The nanobody covers a patch made of one face of a helix, a neighboring strand, and the acidic loop that leads into that strand. The target is a family 5 extracellular solute-binding protein from Aurantimonadaceae, or possibly one domain of it.

Target sequence: MVLATVALAGCRTDAAPLAVPVGPAPNAAEVRYIRDTGAAIYRRQGFERTRGFVFAEPGRGFAVCLRAPLRDGRLDHTLLILQRRIEGAVSQVEDDATILRAAADVGPCRNRSDWVPA

Starting nanobody: QVQLVESGGGLVQPGGSLRLSCAASGFDLSIYAMGWFRQDPGKEREFVAALNEILGRIAYADSVKGRFTISRDNAKNTLYLQMNNPKPEDTAVYYCARSDNLRLSSFERTATYWGQGTQVTVSS

In silico complex, binder last:
Amino acid sequence: MVLATVALAGCRTDAAPLAVPVGPAPNAAEVRYIRDTGAAIYRRQGFERTRGFVFAEPGRGFAVCLRAPLRDGRLDHTLLILQRRIEGAVSQVEDDATILRAAADVGPCRNRSDWVPA
Amino acid sequence: QVQLVESGGGLVQPGGSLRLSCAASGFDLSIYAMGWFRQDPGKEREFVAALNEILGRIAYADSVKGRFTISRDNAKNTLYLQMNNPKPEDTAVYYCARSDNLRLSSFERTATYWGQGTQVTVSS
């Protein structure tokens, strides 16, 4: 009984096989792009991103939030929207991102608990 | 607030040169796609040039390649368009623009912030 699950879901036979849909998250190429873009925005390393996309829909885009401390201790937020998913190193695809930083635009980034190092 | 203020327009002779400036305020221009459009009276606005400093990308309309150079001075938060060897058909109002989207091949579609424009007239 046990062995069938191991063979079939070797990648998916963890103690909790994906019974709860895992929301979409950036892949490795997207994480690199997000890190490089955020470093340019904040002119440094050591900022944070959301672990997954805060929204992910074709037409609306695949968005993460970034945050970094301001000098006065408040947190700055950036909504970074990949207009398309990134696969590999195609430079034009990697450039298709929208950067929103105005207070009216970064609502999806507030009151979140899913921050990870970028 | 986001503001873009163009300057440096005027009358120029064919084969001369002119440099347009766009002073940006309310944001760091080095983060966004920035560029220039132009518009003849009675015609639609036409893409001229754009840059995206984050990835060091520059795009030009075919009609200005080799003659115009887009650049910026980050310390002054100012975008430039150097117009060398202008032709009478370059006569237009030139507008500075910003797009929140970094992709330059779609800049014409995605630019949403505009300056007031500066007139360039190339004498015939």

Numbering runs sequentially along each chain, without an antibody scheme. At the start, the nanobody's CDR3 lies along target residues Asp95 to Leu100, pairing backbone to backbone. CDR1 meets the target's Ile41, Arg43 and Ile99, while CDR2 reaches its Ala40 and Asp95. Every structure and every verdict on binding here comes from computation, not experiment. Each mutant is made from, and compared with, the best design so far, called the working design.

## D100S

The binder's Asp100, in CDR3, shares a backbone hydrogen bond with target Ile99 and rests against target Leu100. D100S is predicted to destabilize the complex severely. Serine only grazes those residues, and binder contacts with the target's Arg43, Ala40 and Ile99 loosen elsewhere. Serine has the same backbone atoms, so the aspartate side chain may help hold the loop in position.

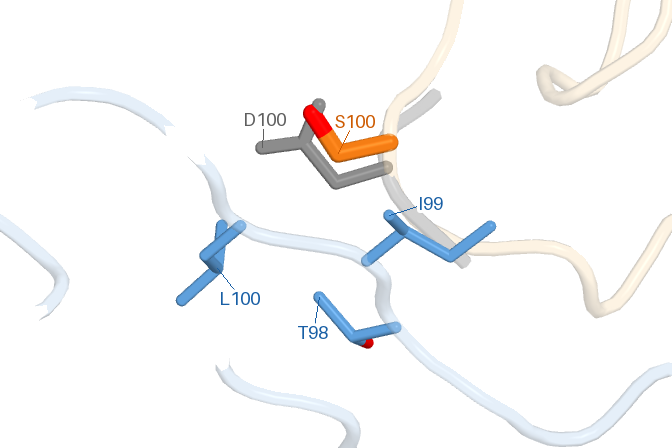
D100S beside target Thr98, Ile99 and Leu100, with the old side chain gray, the new one orange and the target blue. Dashes in these pictures mark polar contacts in a single prediction; the text follows the consensus of the predictions, so the two can differ.

## I58T + N101R

Binder Ile58, in CDR2, makes no lasting contact, while Asn101, in CDR3, hydrogen-bonds to the target's Asp96 and Thr98. This mutant is expected to be a stronger binder and becomes the working design. Arg101 keeps the Thr98 bond, reaches target Gln83 and forms a salt bridge with Asp96, while Thr58 stays off the interface. A long cation beside an acidic loop is the likelier explanation, although the two swaps are not tested separately.

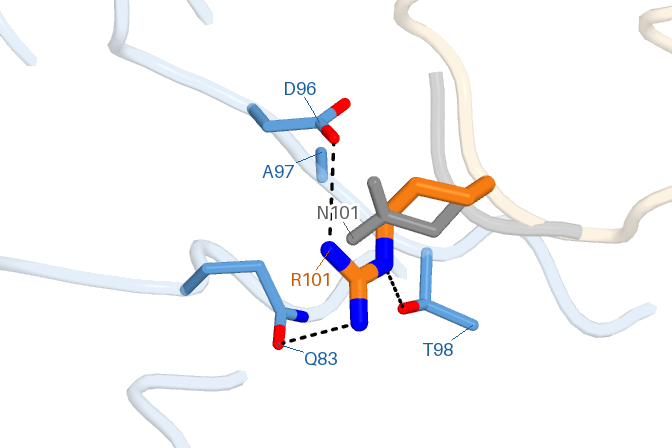
N101R among target Gln83, Asp96, Ala97 and Thr98.

## L29I + E53G + S106T

In the binder, Leu29 of CDR1 has no steady partner, Glu53 of CDR2 brushes target Arg43, and Ser106 of CDR3 hydrogen-bonds to target Asp96. Together the swaps are predicted to be harmless, with no real gain, and none is kept. No new side chain engages the target. The pose shifts, gaining contact around target Asp95 and losing some in CDR1, and these changes may cancel.

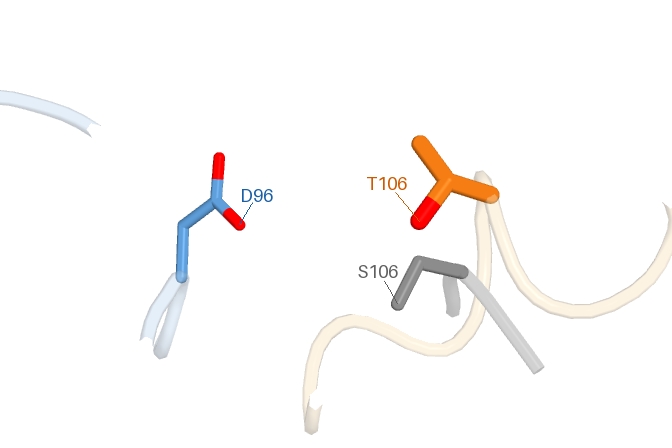
S106T next to target Asp96.

## E108G

Glu108 sits in the binder's CDR3 without a steady hold on the target. Replacing it with glycine is predicted to be harmful, so it stays. Glycine makes no contact either, but hydrogen bonds from other CDR3 residues to target Asp95, Asp96 and Thr98 disappear. The effect looks indirect, perhaps through a more flexible loop.

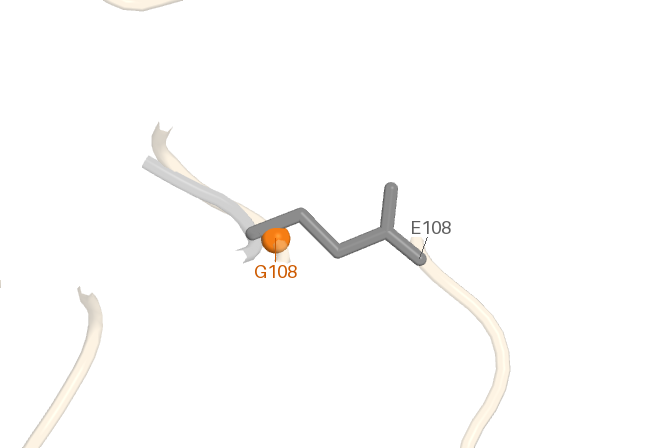
E108G, with no target residue near enough to be drawn.

## L55R

Binder Leu55, in CDR2, lay against target Asp95 at the start but has no stable contact in the working design. L55R is predicted to stabilize the complex and is carried forward. Arginine forms a salt bridge with Asp95 and hydrogen-bonds to Tyr33 and Thr37 on the target helix. Its charged tip probably suits this polar site better than leucine does, outweighing a few lost CDR3 contacts.

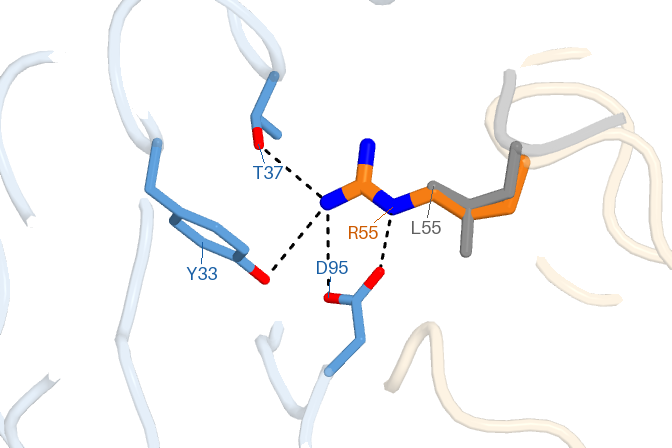
L55R with target Tyr33, Thr37 and Asp95.

## I54P

Next door, binder Ile54 leans on Ala40 and Ile41 of the target helix. The I54P mutant is expected to be a weaker binder and is dropped. Proline holds neither residue, and binder Ile31 loses touch with target Ile99. Isoleucine likely covers a small hydrophobic patch that the compact ring cannot reach, and proline may also bend CDR2.

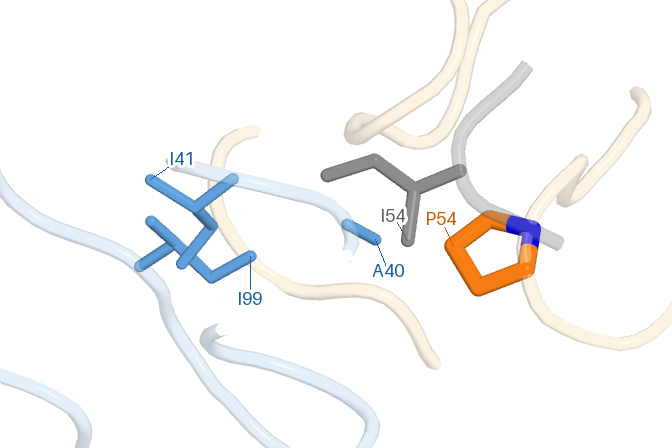
I54P facing target Ala40, Ile41 and Ile99.

## R101Y

The binder's Arg101 now lies against target Gln83 and pairs with Asp96. Tyrosine here is predicted to be very harmful, and arginine is retained. The ring touches the target's Gln83, Asp96, Ala97 and Thr98 and even hydrogen-bonds to Asp96, but the salt bridge is gone. Broad contact apparently cannot replace that charge pair.

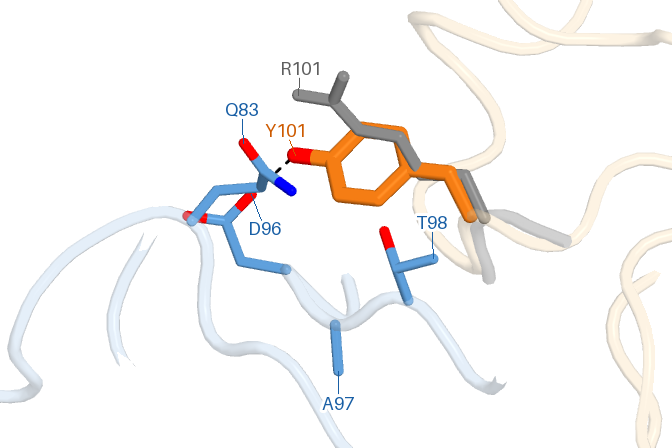
R101Y against target Gln83, Asp96, Ala97 and Thr98.

## R103K

Binder Arg103, in CDR3, forms a salt bridge with target Asp96 and hydrogen-bonds to the backbone of Val93, but also sits near the like-charged target Arg84. R103K is predicted to be harmless, leaving the working design unchanged. Lysine still lies against Asp96 and bonds to the target backbone at Gln92 and Val93. Both the salt bridge and the close approach to Arg84 vanish, plausibly an even trade.

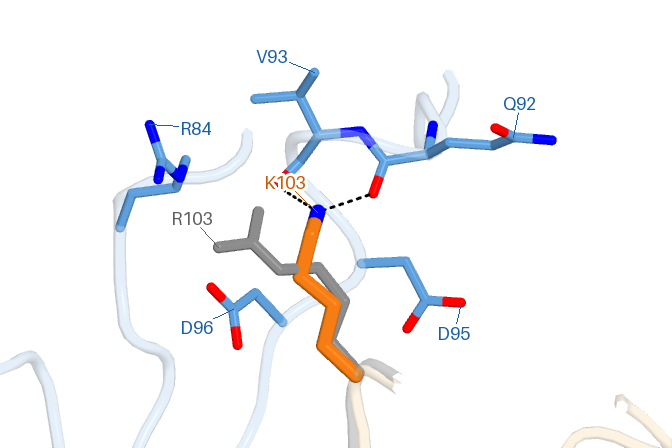
R103K near target Arg84, Gln92, Val93, Asp95 and Asp96.

## R57N + R101P

These swaps replace binder Arg57, a CDR2 residue touching target Gln92, and Arg101, the partner of target Gln83 and Asp96. A much weaker binder is expected, and the mutant is discarded. It cannot be placed reliably on the target, so there are no contacts to read. Proline is the natural suspect, since it removes a charge and constrains the strand-pairing backbone, but the swaps come together.

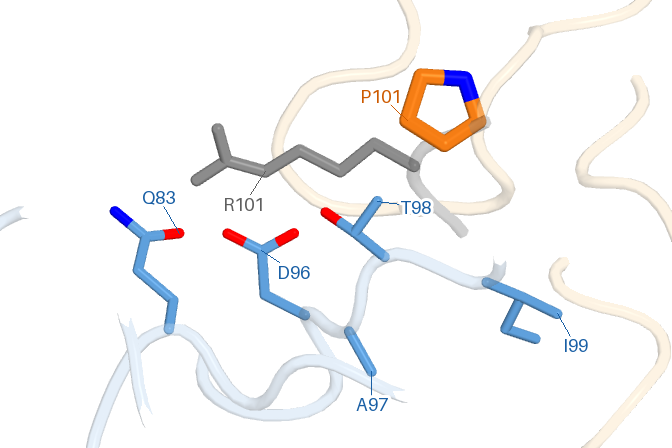
R101P with target Gln83 and Asp96 through Ile99.

## R57T

Here the binder's Arg57, with its contact to target Gln92, is changed alone. The swap is predicted to be harmless but no improvement, and is not adopted. Threonine makes no lasting contact, suggesting that touching Gln92 is worth little. That also points toward the proline as the trouble in the previous mutant.

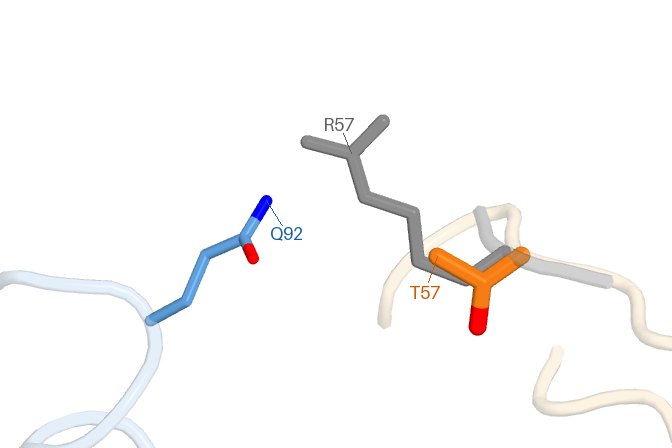
R57T near target Gln92.

## R101H

Binder Arg101, held by target Gln83 and Asp96, now becomes histidine. The prediction is that R101H greatly destabilizes the complex, so arginine stays. Histidine touches only target Thr98. Shorter and mostly uncharged at neutral pH, it probably lacks both the reach and the charge to pair with Asp96.

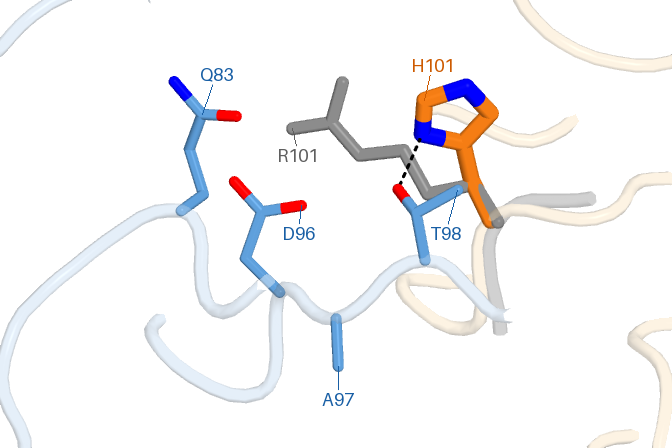
R101H amid target Gln83, Asp96, Ala97 and Thr98.

## L102Y

The binder's Leu102, in CDR3, makes a backbone hydrogen bond with target Ala97 and nestles against Ile99. With tyrosine there, the nanobody is expected to be a far weaker binder, and the swap is rejected. No trustworthy bound arrangement emerges. One possibility is that the ring is too bulky for the space between the target's helix and strand.

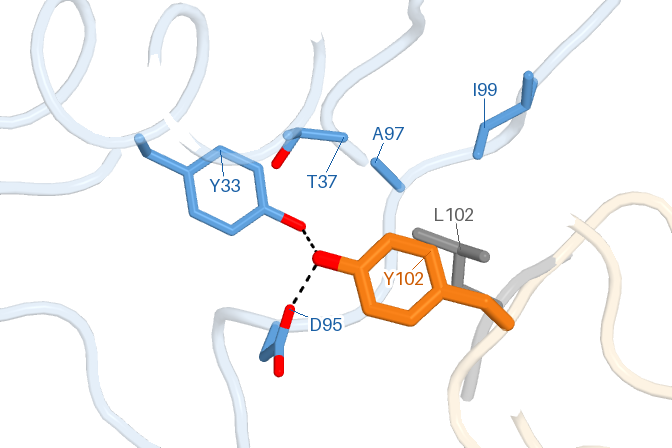
L102Y with target Tyr33, Thr37, Asp95, Ala97 and Ile99.

## I31N + D100L + L102I

Binder Ile31, in CDR1, touches the target's Ile41, Ile99 and Arg101, while binder Asp100 and Leu102 pair with the target strand. The combination is predicted to be highly harmful and is set aside. Both CDR3 replacements keep their backbone bonds, but Asn31 only skims the surface. The pose moves, separating binder Asp28 from target Arg43 and binder Tyr32 from target Ile99. Losing a hydrophobic anchor in CDR1 could explain this, though no swap is isolated.

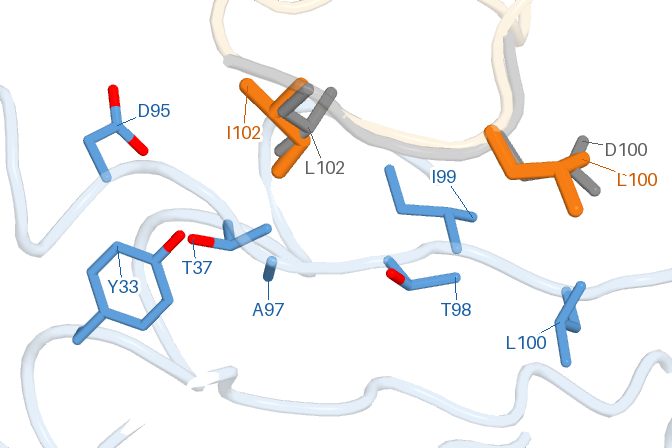
L102I and D100L with target Tyr33, Thr37, Asp95 and Ala97 through Leu100.

## R57S + R101K + R103Q

Three binder arginines change: Arg57 beside target Gln92, and Arg101 and Arg103, which both pair with target Asp96. This mutant is predicted to destabilize the complex strongly and is not kept. Ser57 hardly reaches Gln92, Lys101 hydrogen-bonds to target Gln83, and Gln103 bonds to the loop backbone. Neither of the last two forms a salt bridge with Asp96. Leaving that acid without a charged partner is a likely cost, even though lysine is positive.

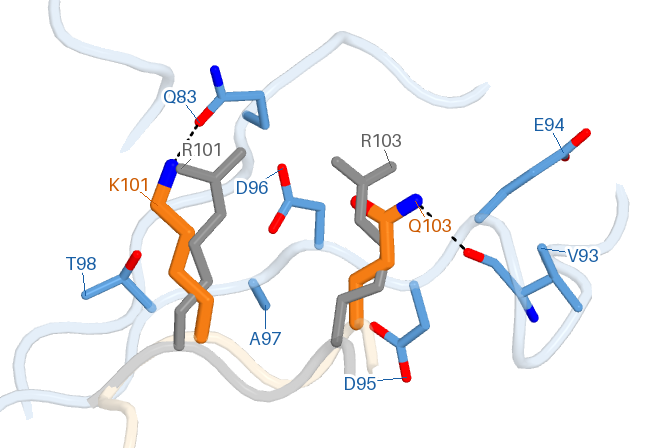
R103Q and R101K with target Gln83 and Val93 through Thr98.

## D100Y + R101G

Binder Asp100 lies along target Ile99 and Leu100, and its neighbor Arg101 engages target Gln83 and Asp96. Swapping both is expected to give a much weaker binder, so the working design stands. The model finds no dependable placement. Each position has already proved sensitive alone, and either swap could be responsible.

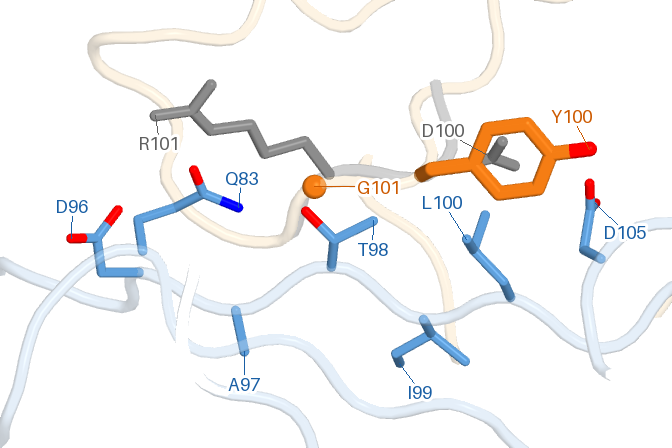
D100Y and R101G with target Gln83, Asp96 through Leu100, and Asp105.

## E53G + R57K + S106T

Of these binder residues, only Arg57 now has a steady contact, with target Gln92, while Glu53 and Ser106 have none. The set is predicted to be helpful and becomes the working design. None of the new residues holds the target directly. Instead, binder Asn52 gains a hydrogen bond to target Asp95, Leu102 settles against that same acid, and Arg103 meets target Glu94. The loops may sit better around the acidic stretch, but no single swap can take credit. E53G and S106T brought no gain earlier, alongside L29I in a different background.

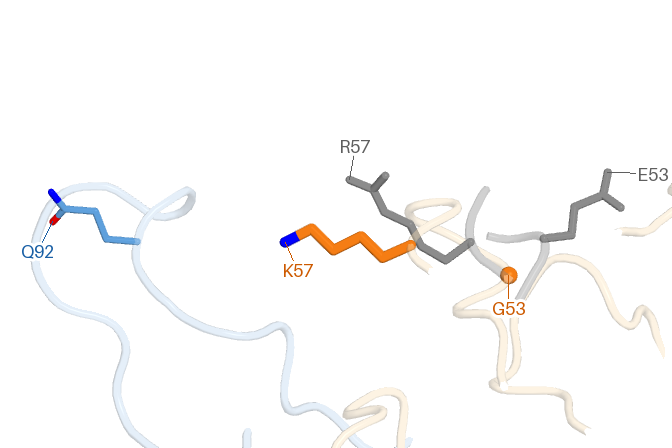
R57K and E53G, with target Gln92.

## D100G + L102F

The binder's Asp100 and Leu102 bond to the target backbone at Ile99 and Ala97, with Leu102 also touching Asp95 and Ile99. These swaps are predicted to destabilize the complex badly and are not taken up. Without a credible bound model, the cause is uncertain. Added flexibility at position 100 and aromatic bulk at 102 would both fit the earlier results.

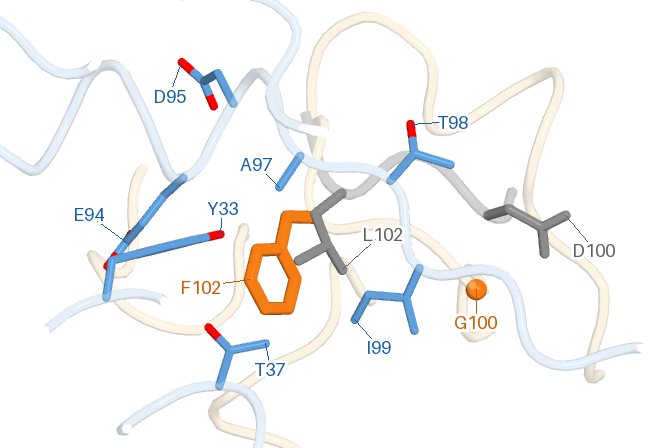
L102F and D100G with target Tyr33, Thr37, Glu94, Asp95 and Ala97 through Ile99.

## The best design

The best design carries E53G + L55R + R57K + I58T + N101R + S106T. It is expected to be a much stronger binder than the starting nanobody, and its interface is modelled with confidence.

Final sequence: QVQLVESGGGLVQPGGSLRLSCAASGFDLSIYAMGWFRQDPGKEREFVAALNGIRGKTAYADSVKGRFTISRDNAKNTLYLQMNNPKPEDTAVYYCARSDRLRLSTFERTATYWGQGTQVTVSS

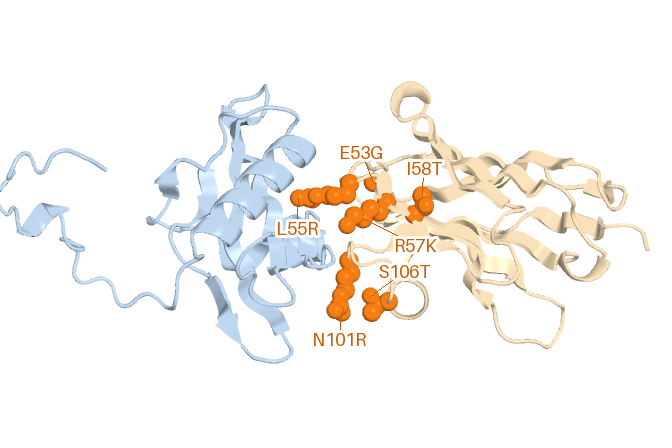
The whole final complex, with the target pale blue, the binder pale orange and the side chains that differ from the start as orange spheres.

The predictions favor a binder that pairs its CDR3 backbone with the target strand at Ala97 and Ile99 and brings positive charge to the acidic Glu94, Asp95 and Asp96. Arginine is preferred at binder position 55, linking Asp95 to the helix, and at 101, pairing with Asp96. Position 103 accepts arginine or lysine, and 57 is tolerant.

Around these charges, the models favor keeping the binder's Asp100 and Leu102 along the strand and its Ile54 against the helix. Binder Ile31 and Tyr32 cover the target's hydrophobic Ile41 and Ile99, and binder Asp28 pairs with target Arg43. The changes to avoid, on these predictions, are replacing the binder's Asp100 or Arg101, putting an aromatic ring at 102 or proline at 54, and swapping Glu108 for glycine, even though it makes no steady contact with the target.